A loop histidine, sitting just ahead of a helix that begins with an arginine, was the landmark of this site on 6,7-dimethyl-8-ribityllumazine synthase, a riboflavin biosynthesis enzyme from Pseudomonadota. The binder was an antibody Fv. All structures and outcomes here were computed rather than measured, so each statement about binding is a prediction drawn from a modeled interface.

Target sequence: MHKGPTIAVIIGSFHRAYGEIMLAQARDTAISVGLQLDEPVWVPGSMEKPLALKKALKRADIVGAVTLGIIERGETGHGLVMAQAVIKSIIDLQLETMKPIGVGILGPEITAEQIQPRLEPYARDAVLAVSSMLRETENIPI

Starting Fv: VH: QVQLVQSGAEVKKPGASVKVSCKAFGYTFTKYLMHWVRQAPGQGLEWVGWILVSSGRTNYAQKFQGRVTMTRDTSISTAYMELSRLRSDDTAVYYCARFDLPNDRMDIWGQGTMVTVSS VL: DIQMTQSPSSVSASVGDRVTIACRASESIEDYLNWYQQRPGKAPQLLIYAASKLYSGVPSRFSGSGSGTDFTLTINSLQPEDFATYYCQQVYSLPYTFGGGTKLEIK

HC and LC mark the antibody's heavy and light chains, and residues without either label belong to the target. Numbering runs sequentially along each chain and follows no antibody scheme. Each step was made on, and compared with, the best design so far, called the reference.

## Step 1: HC Pro102Met + Asp104Lys

HC Pro102Met + Asp104Lys, both in CDR-H3, was predicted to be deleterious. In the reference, both positions hydrogen bonded to His15: HC Pro102 through its backbone and HC Asp104 through its side chain. The proline also rested against Ala112. The variant could not be placed reliably, so its contacts were unknown. Swapping a hydrogen bond acceptor for a positively charged donor may have hurt, but the methionine could also have contributed.

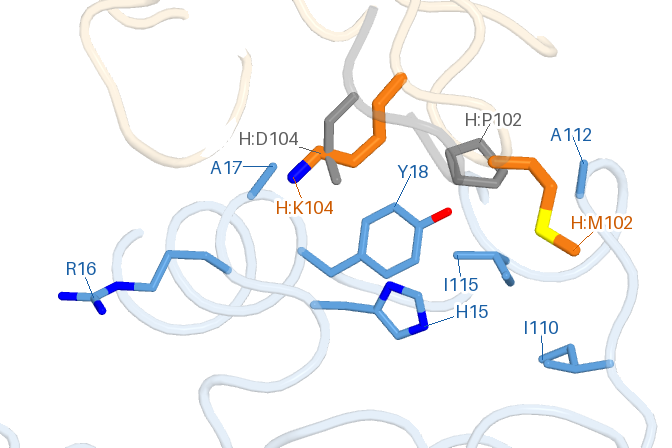
HC Pro102Met + Asp104Lys near His15, Arg16, Ala17, Tyr18 and Ala112, with old side chains in gray, new ones in orange and target residues in blue. The close-ups each come from a single predicted structure, whose polar contacts are dashed; the description keeps to bonds found in a majority of the models.

## Step 2: LC Tyr92Asp

Predicted binding was weaker with LC Tyr92Asp. This CDR-L3 tyrosine had lain against Arg16 and hydrogen bonded to it. Aspartate can in principle form a salt bridge with arginine, but no dependable binding geometry emerged. The short acid probably lacked the reach and flat surface of the ring.

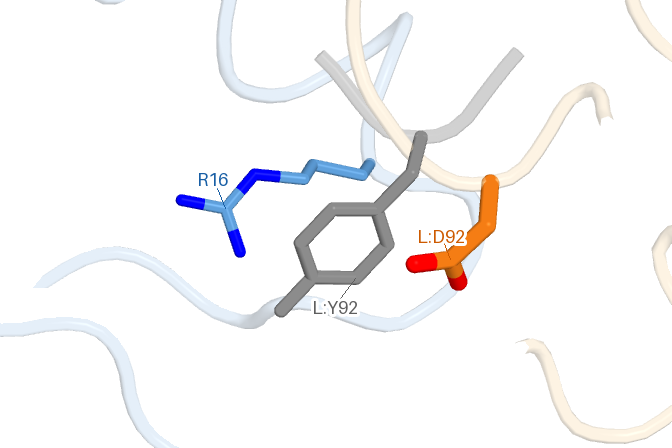
LC Tyr92Asp beside target Arg16.

## Step 3: HC Tyr32Trp + Leu101Phe

Combining HC Tyr32Trp + Leu101Phe weakened predicted binding. HC Tyr32 in CDR-H1 had made a backbone hydrogen bond to Gln116, while HC Leu101 in CDR-H3 had nestled among Ala17, Tyr18, Ile21 and Gln116. Both replacements were larger, which made crowding plausible, although the modeled complex was too uncertain to show it.

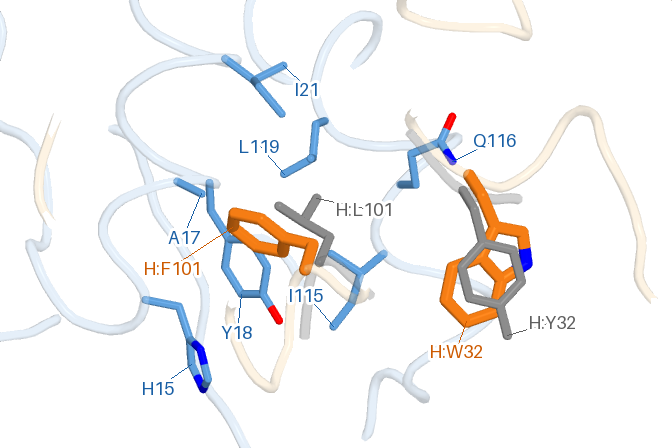
HC Tyr32Trp + Leu101Phe laid onto the reference pose, with target Ala17, Tyr18, Ile21 and Gln116.

## Step 4: LC Tyr32Trp + Ser93Asn

The prediction for LC Tyr32Trp + Ser93Asn was deleterious. LC Tyr32 in CDR-L1 had hydrogen bonded to the backbone of Ser13, His15 and Arg16 and leaned on the latter two. LC Ser93 only grazed Glu20. Tryptophan lacks the tyrosine hydroxyl and may have fitted that loop poorly, but with paired mutations and no trustworthy pose, this remained an inference.

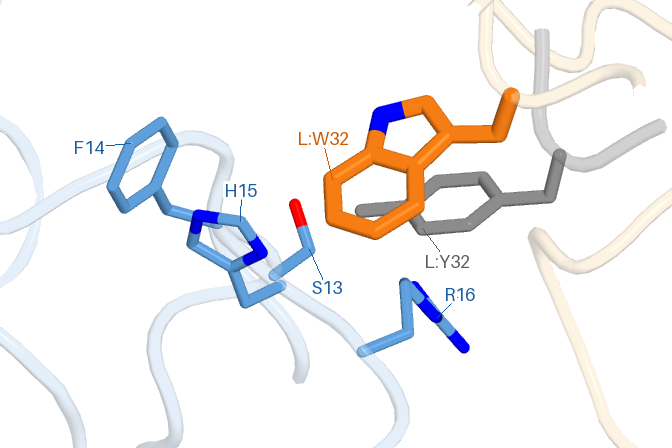
LC Tyr32Trp beside target Ser13, Phe14, His15 and Arg16.

## Step 5: HC Pro102Lys + LC Tyr55Glu

HC Pro102Lys + LC Tyr55Glu was predicted to be neutral and was not carried forward. The lysine kept the contact with Ala112, while the backbone hydrogen bond at that position moved from His15 to Tyr18. LC position 55, in CDR-L2, had no consistent target contact before or after. Proline therefore seemed dispensable at HC position 102.

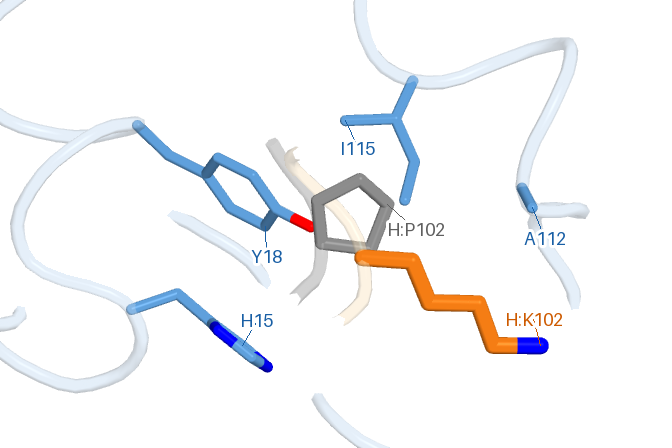
HC Pro102Lys among target His15, Tyr18, Ala112 and Ile115.

## Step 6: HC Leu52Gln

HC Leu52Gln gave weaker predicted binding. The CDR-H2 leucine had packed against Ile21, Gln116 and Glu120, whereas the glutamine variant had no well-defined placement. Despite the polar neighbors, this spot apparently suited a nonpolar side chain, perhaps because glutamine and glutamate also offer methylene groups for packing.

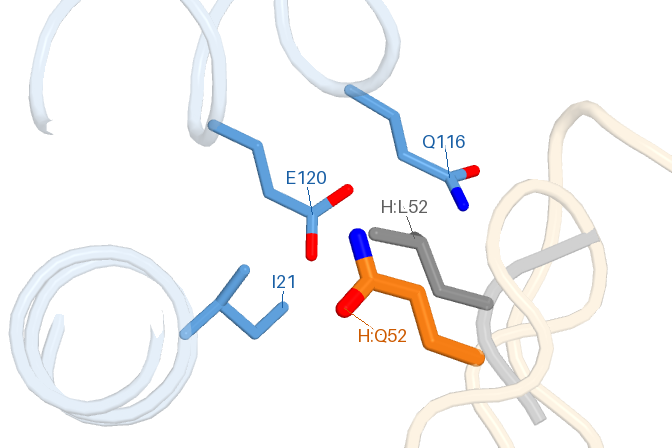
HC Leu52Gln with target Ile21, Gln116 and Glu120.

## Step 7: HC Leu52His

At the same position, HC Leu52His was also predicted to be deleterious. How the histidine would sit was unresolved, but its flat, polar ring was probably a poor substitute for leucine against Ile21. Both single mutations thus pointed toward an aliphatic residue here.

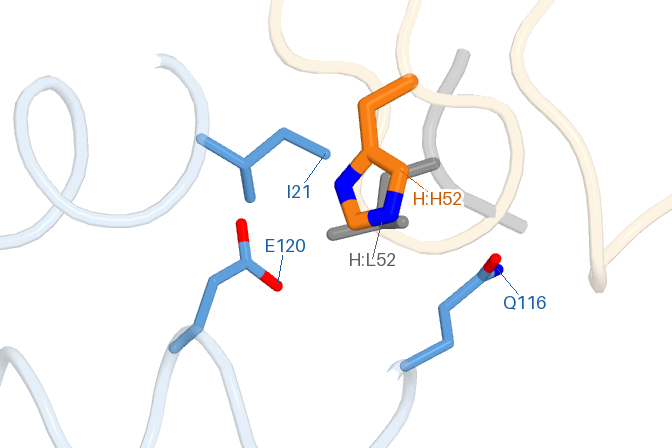
HC Leu52His with target Ile21, Gln116 and Glu120.

## Step 8: HC Tyr32Ser + LC Tyr96Leu

With HC Tyr32Ser + LC Tyr96Leu, predicted binding was weaker, and the starting Fv remained the reference. HC Tyr32 had reached Gln116 through its backbone, and LC Tyr96 in CDR-L3 had only brushed Ala17. Those contacts did not explain the loss, and the variant's own were uncertain. The rings might have supported the antibody's loops.

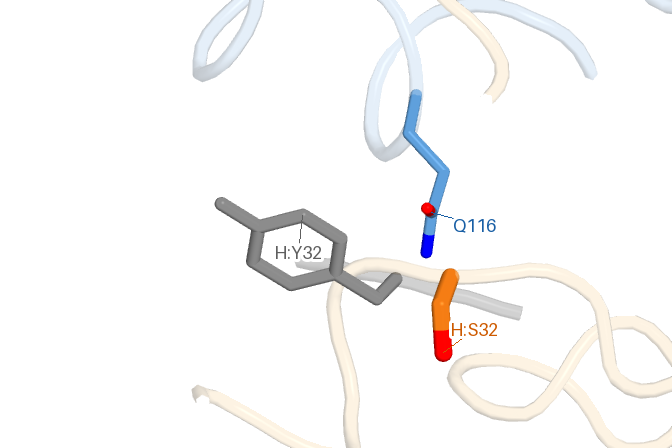
HC Tyr32Ser near target Gln116.

## Step 9: HC Pro102Asn + Asp104Glu

HC Pro102Asn + Asp104Glu was predicted to be beneficial and became the reference. HC Asn102 gave up the Ala112 contact but made backbone hydrogen bonds to both His15 and Tyr18. Where the aspartate had bonded to His15, HC Glu104 lay against His15 and Ala17 and hydrogen bonded to the backbone of Arg16 and Ala17. Nearby, HC Phe99 gained contact with Ala17, and LC Tyr32 stopped packing against His15.

The first turn of a helix exposes backbone NH groups that suit a carboxylate. Glutamate's extra methylene plausibly brought them within reach, although this step did not separate the two mutations.

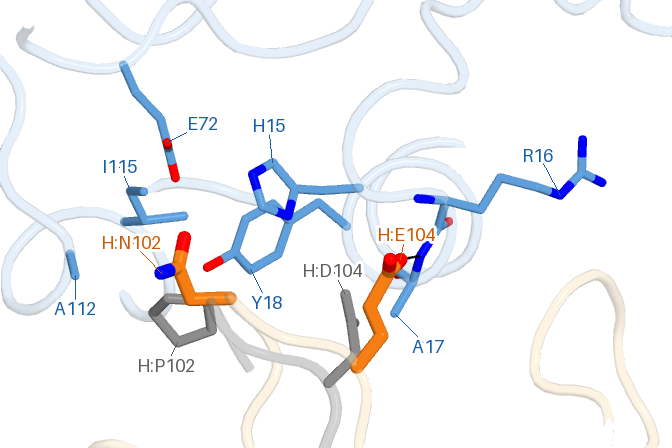
HC Pro102Asn + Asp104Glu with target His15, Arg16, Ala17, Tyr18 and Ala112.

## Step 10: HC Leu33Tyr + Glu104Ile

Predicted binding became far weaker with HC Leu33Tyr + Glu104Ile, and no reliable complex was obtained. An isoleucine side chain could not reproduce the glutamate's hydrogen bonds to the Arg16 and Ala17 backbone. HC Leu33 in CDR-H1 had only skimmed Ile21 and Gln116, but a bulkier tyrosine there may have added to the cost.

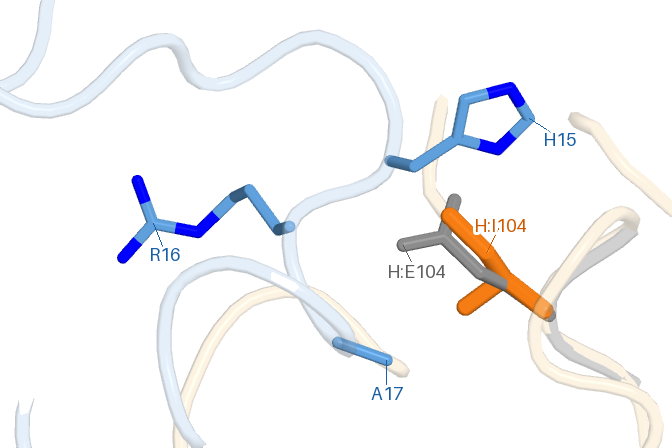
HC Glu104Ile laid onto the reference pose, beside target His15, Arg16 and Ala17.

## Step 11: HC Leu101Tyr + LC Tyr96Thr

HC Leu101Tyr + LC Tyr96Thr was predicted to be strongly deleterious. The leucine had still been surrounded by Ala17, Tyr18, Ile21 and Gln116, while LC Tyr96 hardly reached Ala17. The new arrangement was uncertain. As in step 3, an aromatic ring may have been too large at HC position 101, though losing LC Tyr96 had also accompanied weaker predicted binding in step 8.

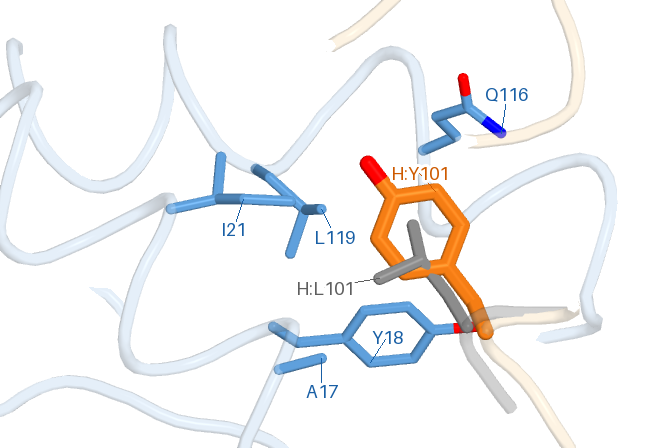
HC Leu101Tyr among target Ala17, Tyr18, Ile21, Gln116 and Leu119.

## Step 12: HC Arg57Leu

HC Arg57Leu made predicted binding far stronger and was carried forward. The CDR-H2 arginine had formed salt bridges with Asp28 and Glu120 and a hydrogen bond to Gln25. Leucine lost these but kept the packing against Ala24, Gln25 and Glu120.

Elsewhere, HC Trp50 gained contact with Ala24, the HC Lys31 backbone bonded to Gln116, and HC Glu104 bonded to His15. HC Leu52 lost its packing with Ile21 and Gln116, and HC Asn102 lost its backbone bond to Tyr18. Salt bridges often repay little of the cost of stripping water from their charges, so leucine may have supplied the useful packing more cheaply.

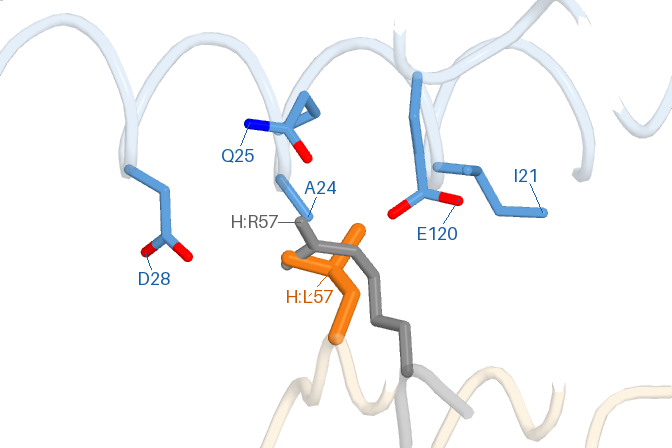
HC Arg57Leu with target Ile21, Ala24, Gln25, Asp28 and Glu120.

## Step 13: HC Leu101Ile + Asn102Pro

The pair HC Leu101Ile + Asn102Pro was predicted to be beneficial, giving a new reference. HC Ile101 kept Tyr18 and Ile21 as packing partners, dropped Ala17 and Gln116, and added a backbone hydrogen bond to His15. The restored proline retained the backbone bond to His15 but lost the asparagine's remaining hydrogen bond to Tyr18. LC Tyr32 gained a bond to the Phe14 backbone. Proline and beta-branched isoleucine both restrict backbone motion, so together they may have steadied CDR-H3 against His15.

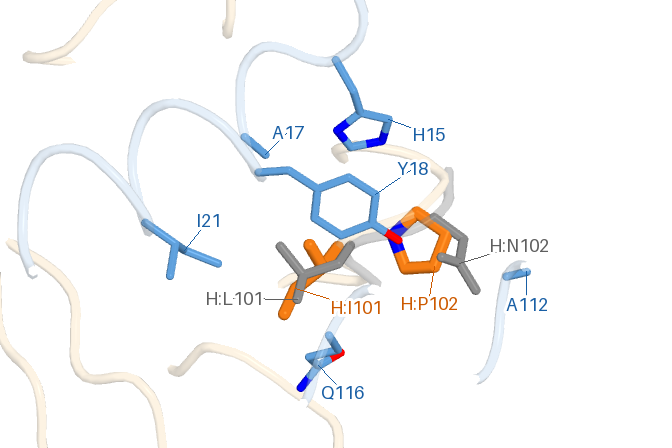
HC Leu101Ile + Asn102Pro near target His15, Ala17, Tyr18, Ile21 and Gln116.

## Step 14: HC Glu104Arg

Predicted binding was far weaker with HC Glu104Arg, so the glutamate stayed. Arginine packed against Arg16 and Ala17 but lost the hydrogen bonds to their backbone and the His15 contact. HC Phe99 also let go of Ala17, HC Ile101 of Ile21, and LC Tyr32 of Phe14. This single mutation supported the inference that the start of the helix preferred an acid to a positive charge.

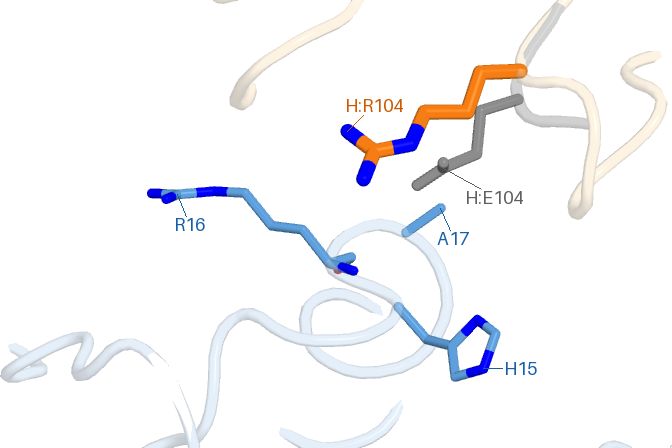
HC Glu104Arg beside target His15, Arg16 and Ala17.

## What the predictions favored

The best design came from step 13. It differed from the start by HC Arg57Leu + Leu101Ile + Asp104Glu, with far stronger predicted binding and a confidently modeled interface.

Final Fv: VH: QVQLVQSGAEVKKPGASVKVSCKAFGYTFTKYLMHWVRQAPGQGLEWVGWILVSSGLTNYAQKFQGRVTMTRDTSISTAYMELSRLRSDDTAVYYCARFDIPNERMDIWGQGTMVTVSS VL: DIQMTQSPSSVSASVGDRVTIACRASESIEDYLNWYQQRPGKAPQLLIYAASKLYSGVPSRFSGSGSGTDFTLTINSLQPEDFATYYCQQVYSLPYTFGGGTKLEIK

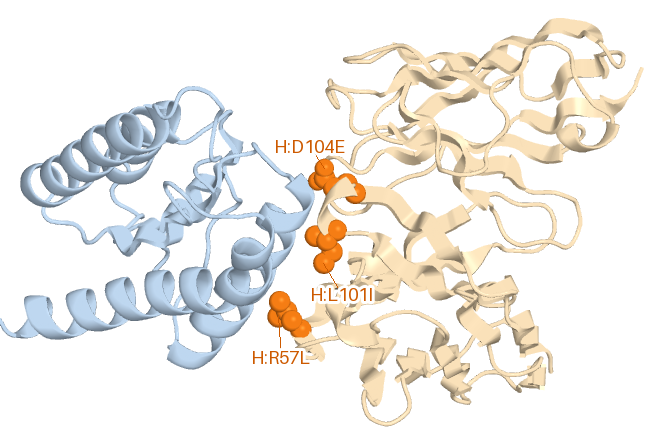
The whole final complex, with the target in pale blue, the binder in pale orange and the side chains that differ from the start as orange spheres.

Around His15, Arg16 and Ala17, the predictions favored glutamate at HC position 104 to meet the target backbone, with LC Tyr32 and LC Tyr92 lying against Arg16. Across Tyr18, Ile21, Ala24 and Glu120, they favored medium-sized aliphatic side chains: HC Leu52, HC Leu57 and HC Ile101, the last tested only alongside HC Pro102. HC position 102 bonded largely through its backbone and appeared more tolerant.

The clearest things to avoid were a positive charge at HC position 104, polar replacements for HC Leu52 and a short acid in place of LC Tyr92. Aromatic rings at HC position 101 also looked unfavorable, though only in paired mutations. At HC position 57, the predictions preferred compact nonpolar packing to arginine, even with target acids within reach.